Antibody Fv variants against head decoration protein D

The target is bacteriophage lambda head decoration protein D, from Desulfovibrio, and the binder is an antibody Fv.

Target sequence, possibly one domain of the protein: MSKVTAHSYEFGLRFSELVIHEIDTRYSREKVMLAASCGDLGFGTVLTRDADGNYTALKEADGTLGDAKAVLIQTAPNADAPQEVTVLRGYAIINKNKLLFDSSVVKKDEAVQALHDLGFAIRAIEEVEDDV

Starting design: VH: QVQLVQSGAEVKKPGASVKVSCKASGYSLEYSATNWMRQAPGQGLEWMGFIIELFGMTKYADKFQGRVTFTLDTSISTAYMELSRLRSDDTAVYYCARAELDKSYVDYWGQGTLVTVSS VL: DVVMTQSPLSLPVTLGQPASISCRSSQSVLDDYGNIRLHWYLQKPGQSPQLLIYKASNRFSGVPDRFSGSGSGTDFTLKISRVEAEDVGVYYCMQNDDLPYTFGQGTKLEIK

Here is the predicted structure of the unmutated complex.
Amino acid sequence: MSKVTAHSYEFGLRFSELVIHEIDTRYSREKVMLAASCGDLGFGTVLTRDADGNYTALKEADGTLGDAKAVLIQTAPNADAPQEVTVLRGYAIINKNKLLFDSSVVKKDEAVQALHDLGFAIRAIEEVEDDV
Amino acid sequence: QVQLVQSGAEVKKPGASVKVSCKASGYSLEYSATNWMRQAPGQGLEWMGFIIELFGMTKYADKFQGRVTFTLDTSISTAYMELSRLRSDDTAVYYCARAELDKSYVDYWGQGTLVTVSS
Amino acid sequence: DVVMTQSPLSLPVTLGQPASISCRSSQSVLDDYGNIRLHWYLQKPGQSPQLLIYKASNRFSGVPDRFSGSGSGTDFTLKISRVEAEDVGVYYCMQNDDLPYTFGQGTKLEIK
């Protein structure tokens, strides 16, 4: 198996580990702009949207959690200008254990609830694997 | 085991509304798409739309948009289809049917509900 | 809308002989996960439709192995290797790749 083949296989595994099901990608996915200088973001990062409509990692400051709006389904290196990325906006079943949060986020359950309110279904896969 | 049982036949006048029920057993409505189809006498099958509780998602075929409403009552495992401003060409057998979300195909159908619209 | 075209629309068959039904879609019905979103149903007289074949070639639970499905792209075929009396009814192909979901016109199979 070539290096290119192994890399493509690893990407497919990360997607299928995070996204359990989508009804129709035309409804579950959206192309959006990440804000400039928002850092390196990983596959599965929970995002928020600022007042200008640009997306950044969801953060928590002084006990206040931002509004979870989307889940990143690609990697996004830090850039000096806004960049177009693909996100999930809802209508998908997501493995809770594969979501990524900025280190500031403590209230992860509140973020998960906000995603549910947008039409995500969030499941913890380890509970299925524990039935032995 | 999986079973969808629909309400009985209805006779309506033009301009009225009809509400067909579909009681599910042997599976969870939450993790399924409930599809609605119809079949006019002697004609083929026509998809009307679906509702998915898990996502809060409802889709209607364009020709029914504005006249049809799908609802669920999960406490009694029942789906409903309401069609308003009935016309004579709405005379048909109406079917509910299940598609499990992870399978993405319609497998089990209700027995059908004949709705007759006549002046 | 994806148009599903079946042929023939009427299919008289001698008992015990093979039957073949064609379904053509106006566009590909392959989803983003590589599934062919083409399914076959039988509606026996006086009954609701029942699933025979899902995703082009997979027999649904309880469907006899004399039924098989094949095809790719836009051309699909349902075959019955040996027609039995209980196979009488109307056969429909259906796509659920693109909204609205659509059915073929139906093929009425009769024993002659």

All complexes here are computer models, and the binding outcomes drawn from them are predictions, not measurements. Binder residues are marked HC (heavy chain) or LC (light chain), and numbering runs sequentially along each chain instead of following an antibody scheme.

The starting design sets CDR-H2 against a largely hydrophobic surface, where HC I52, L54, F55, M57 and K59 together cover target I23, Y27, Y91, A92, I93 and A121. In CDR-H3, HC L101 makes a backbone hydrogen bond with target H21. The light chain meets a more polar stretch: LC D32 and Y33 hydrogen-bond to target T25 and E22 respectively, LC D97 and D98 hold target R26, and LC L99 rests on target Y27. This design is the first reference, the best design so far, on which a variant is built and against which it is judged.

HC F55S changes a CDR-H2 phenylalanine that lies across target I23, Y91, A92, I93 and A121. Assuming the binder acquires this mutation, the complex is predicted to be far less stable. The variant finds no reliable placement on the target. A small polar serine probably leaves the hydrophobic patch poorly covered.

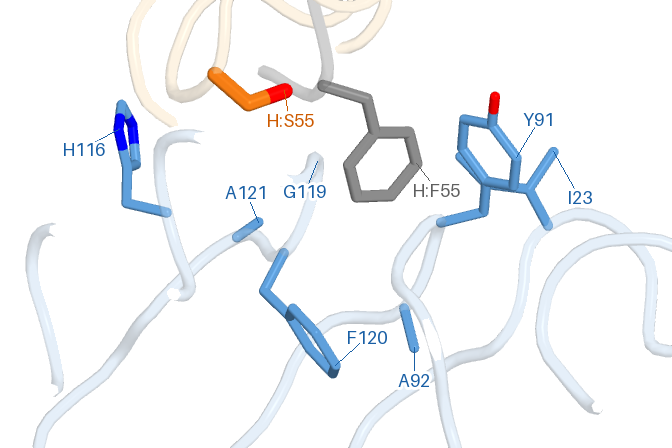
HC F55S, with the old side chain in gray, the new one in orange, and target residues including I23, Y91 and A121 in blue. Dashes in these pictures mark polar contacts in a single prediction; the description keeps to bonds found in a majority of the models.

HC S104G and LC D32E come together. The CDR-H3 serine only grazes target H21, while the CDR-L1 aspartate sits against target T25 and hydrogen-bonds to it. Seemingly, this variant's predicted affinity is much lower than that of the reference. Its binding mode is too uncertain to read. Glycine may loosen the loop, and the longer glutamate may overshoot its partner, but the two effects cannot be separated.

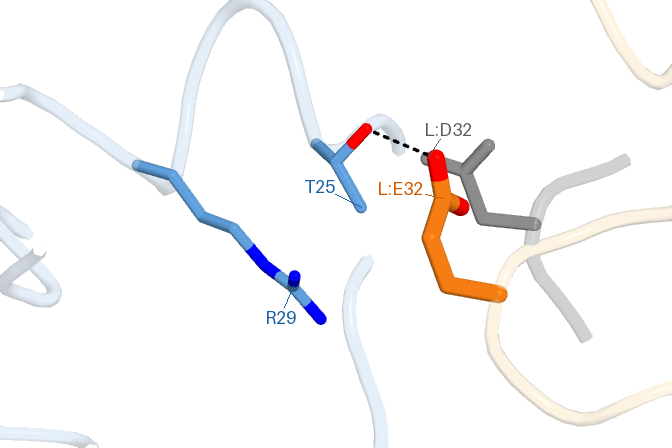
LC D32E beside target T25 and R29.

HC F50L alters a CDR-H2 residue with no lasting contact to the target. The predicted consequence of this mutation is that binding worsens sharply. No convincing complex emerges, and direct contacts do not explain why. The ring may support the neighboring loops from within the Fv in a way that leucine cannot.

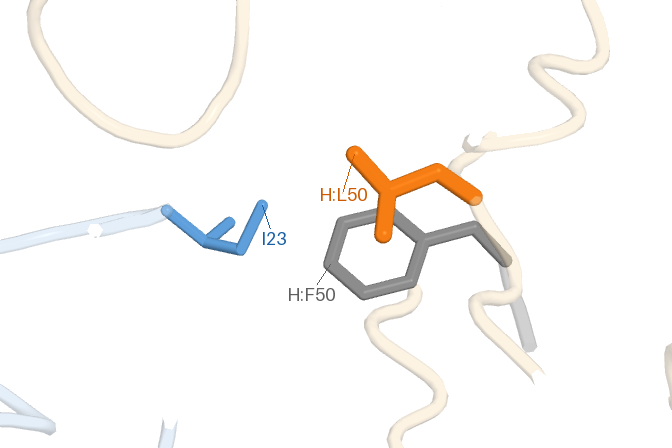
HC F50L shown with target I23.

HC L101V shortens the CDR-H3 residue that forms the backbone hydrogen bond with target H21. If the binder takes on this mutation, its modeled engagement with the target will likely be enhanced. The hydrogen bond persists, and HC M57 now also reaches target I23. The compact, beta-branched valine may suit the backbone shape beside the target strand and let the neighboring loop settle. This variant becomes the reference.

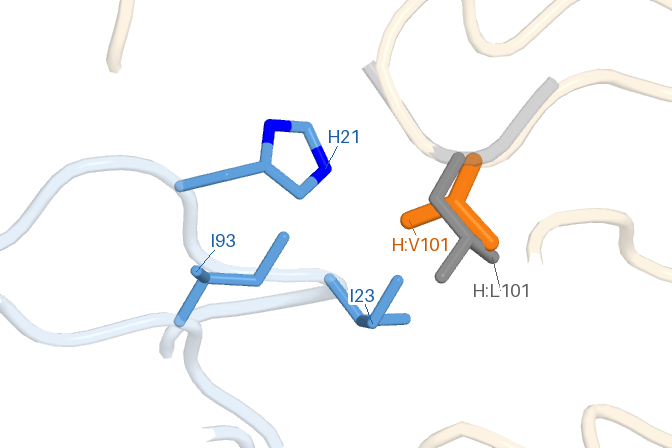
HC L101V near target H21, I23 and I93.

HC Y31A is paired with LC D32Y. In the reference, the CDR-H1 tyrosine brushes target R123, and the aspartate touches target K3 and T25, hydrogen-bonding to the latter. The pair may render the binder less potent than the reference, going by its computed binding. HC A31 has no stable partner, LC Y32 lies against target T25 and R29 with a hydrogen bond to the arginine, and HC S104 gains a hydrogen bond to target H21. These new contacts apparently fail to make up for the lost ring or the lost carboxylate, and either mutation could be responsible. Neither is kept.

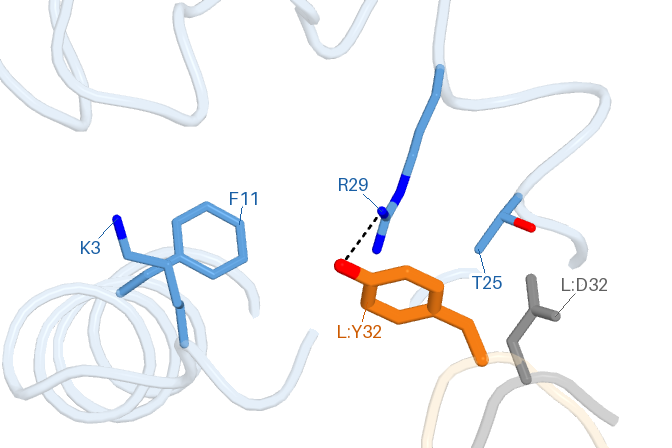
LC D32Y among target K3, F11, T25 and R29.

HC F55Y adds a hydroxyl to the ring that covers target I23, Y91, A92, I93 and A121. Assuming the binder acquires it, the complex is expected to be about as stable as before. Tyrosine keeps most of the packing, gives up target A121 and hydrogen-bonds to target H21. The new bond may merely offset the cost of taking a hydroxyl out of water. The reference is unchanged.

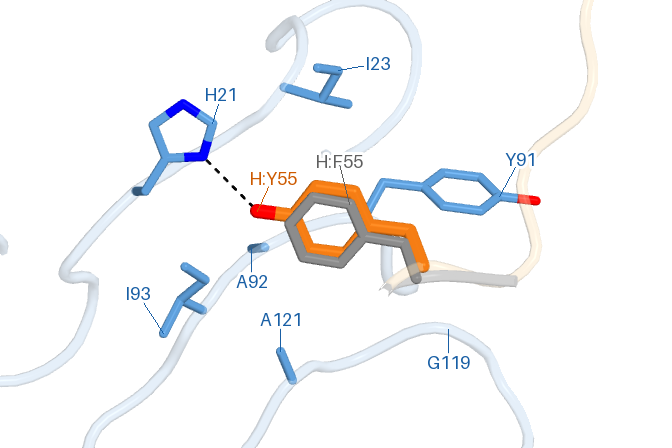
HC F55Y with target H21, I23, Y91, I93 and A121.

HC D102I replaces a CDR-H3 aspartate that is only in marginal contact with target H21. The variant's computed affinity appears higher than the reference's. Isoleucine packs against that histidine, and elsewhere HC E30 forms a salt bridge with target R123. A nonpolar side chain is probably easier to bury here than a carboxylate, which must shed tightly held water. The mutation joins HC L101V in the new reference.

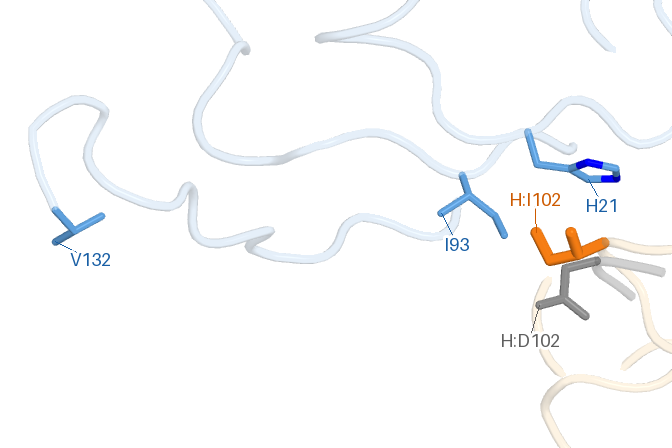
HC D102I near target H21, I93 and V132.

HC F55D puts an aspartate in place of the phenylalanine spanning target I23, Y91, A92, I93 and A121. For this mutation, the prediction is that binding worsens greatly. The model yields no trustworthy arrangement of the partners. As with serine, nonpolar surface is lost, and a charge against this patch probably adds its own penalty. The variant is dropped.

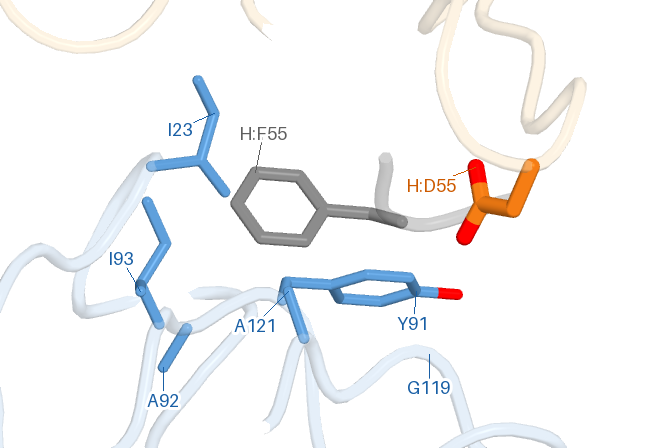
HC F55D laid onto the reference pose, with target I23, Y91, I93 and A121.

HC F55M is combined with LC Y33Q. The phenylalanine occupies the same hydrophobic patch, and the CDR-L1 tyrosine both leans on and hydrogen-bonds to target E22. If the binder takes on both, its engagement with the target is predicted to be severely impaired. Methionine retains the patch apart from target A121, but glutamine makes no persistent contact, and a hydrogen bond from HC Y31 to target R123 also disappears. Losing the hold on target E22 is a plausible cause, although neither mutation is tested alone. The reference stands.

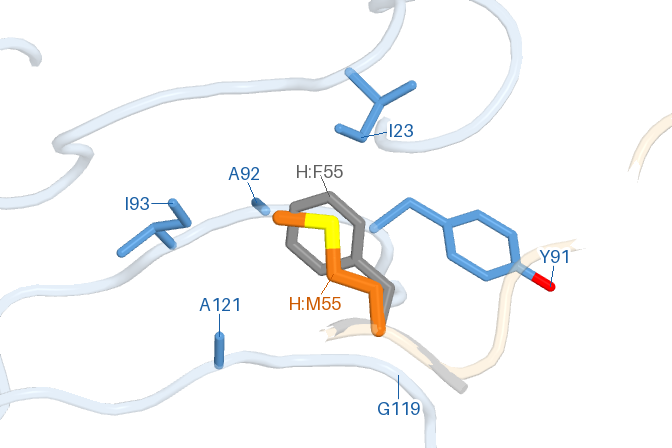
HC F55M against target I23, Y91, A92 and I93.

HC F55V and HC S104T change the ring on the hydrophobic patch and the serine at the edge of target H21. Together they may render the binder more potent than the reference in predicted binding. Valine keeps target I23 and Y91, adds target G119, and no longer reaches target A92, I93 or A121. Threonine still only skims target H21. Position HC 55 thus seems able to do without a ring, at least in this setting, and threonine may stiffen CDR-H3. The gain cannot be assigned to either alone, and both enter the reference.

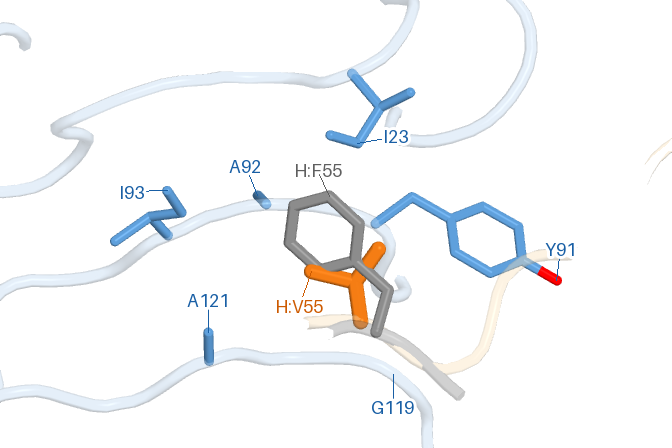
HC F55V with target I23, Y91, I93 and G119.

HC L54G removes the CDR-H2 side chain that rests on target I93 and A121, both in strands. Assuming the binder acquires this mutation, the modeled complex will be much less stable. No well-defined docking remains. The leucine is the reference's only steady cover for those residues, and glycine probably both exposes them and makes the loop more flexible. Leucine stays.

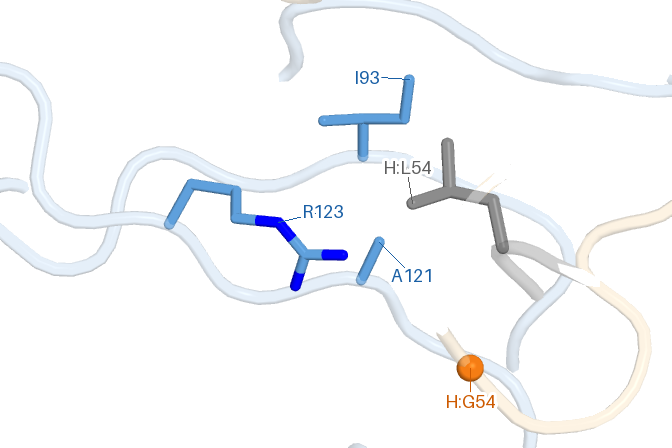
HC L54G beside target I93, A121 and R123.

LC L99F enlarges the CDR-L3 residue that touches target Y27. Seemingly, predicted affinity is about the same as the reference's. Phenylalanine contacts target D24 as well as Y27, while HC K59 trades its packing against that tyrosine for a hydrogen bond. The site appears to accept a larger hydrophobe by rearranging, with no net gain. The mutation is not carried forward.

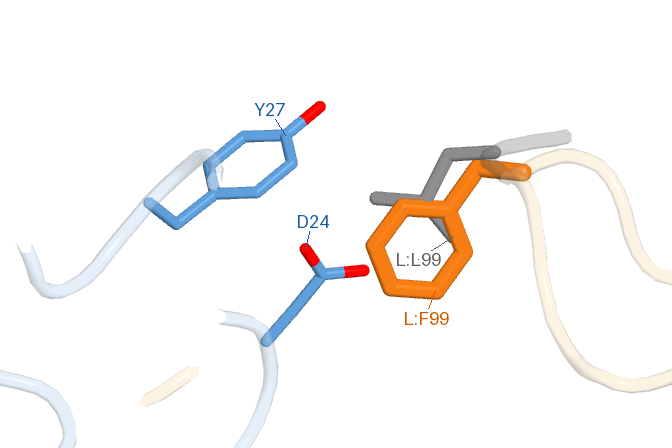
LC L99F next to target D24 and Y27.

HC V101H revisits the CDR-H3 position joined to target H21 by a backbone hydrogen bond. The computed consequence here is that binding worsens drastically. The variant cannot be placed with any certainty. A bulky, polar ring may fit badly near target I23 and I93, consistent with a site that tolerates leucine and prefers the smaller valine. Valine is retained.

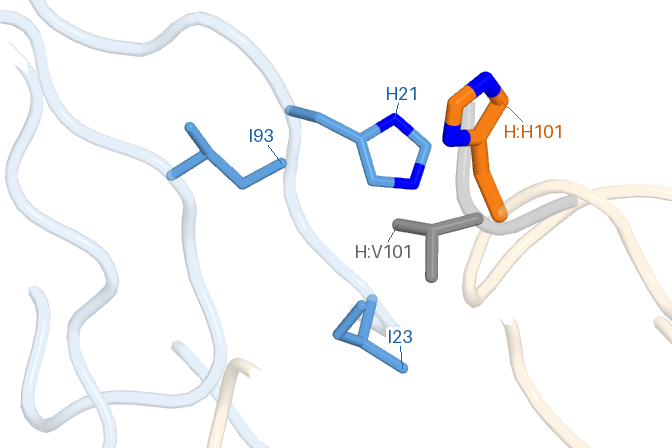
HC V101H laid onto the reference pose, with target H21, I23 and I93.

HC T104N changes the CDR-H3 threonine that lightly touches target H21. If the binder takes on this mutation, its engagement with the target is expected to be impaired. Asparagine makes only glancing contact, now with target I23. Such faint contacts explain little, and the cause may lie in the shape of the loop. The variant is set aside.

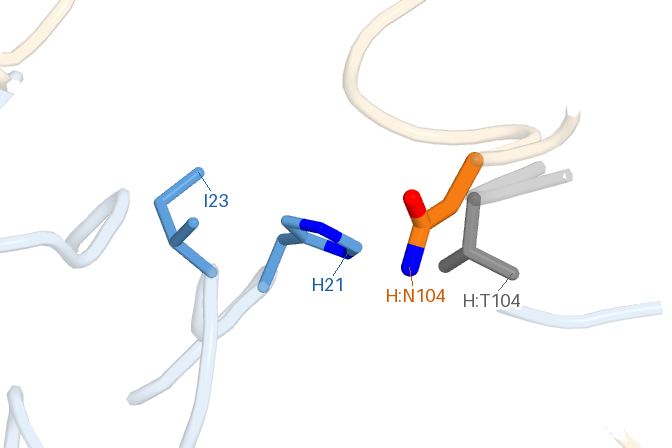
HC T104N near target H21 and I23.

The best design overall carries HC F55V, L101V, D102I and S104T with an unchanged light chain. It is predicted to bind far better than the start, and its interface is modeled with confidence.

Its sequence: VH: QVQLVQSGAEVKKPGASVKVSCKASGYSLEYSATNWMRQAPGQGLEWMGFIIELVGMTKYADKFQGRVTFTLDTSISTAYMELSRLRSDDTAVYYCARAEVIKTYVDYWGQGTLVTVSS VL: DVVMTQSPLSLPVTLGQPASISCRSSQSVLDDYGNIRLHWYLQKPGQSPQLLIYKASNRFSGVPDRFSGSGSGTDFTLKISRVEAEDVGVYYCMQNDDLPYTFGQGTKLEIK

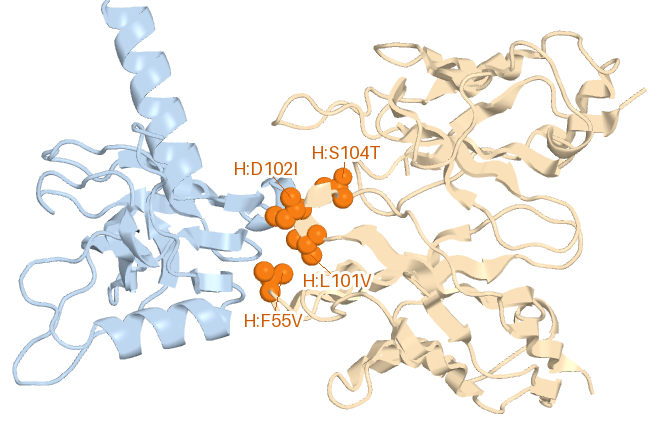
The whole final complex, with the target in pale blue, the binder in pale orange, and the side chains that differ from the start as orange spheres.

The predictions favor a binder that covers target I23, Y91, I93 and A121 with nonpolar CDR-H2 side chains: isoleucine at HC 52, leucine at HC 54, methionine at HC 57 and a hydrophobe at HC 55. Phenylalanine and tyrosine serve about equally at HC 55, and valine does best when accompanied by threonine at HC 104. Beside target H21, the models prefer a compact valine at HC 101, keeping the backbone hydrogen bond, and isoleucine over aspartate at HC 102.

Around this core, the favored design offers matching polar partners: HC E30 and Y31 for target R123, LC D32 for target T25, LC Y33 for target E22, and LC D97 and D98 for target R26. Either leucine or phenylalanine at LC 99 suits target Y27. The predictions argue against serine or aspartate at HC 55, glycine at HC 54, histidine at HC 101, asparagine at HC 104, and leucine in place of HC F50, even though that ring has no steady target contact. They also suggest caution in replacing LC D32, LC Y33 or HC Y31, although that evidence comes only from paired mutations.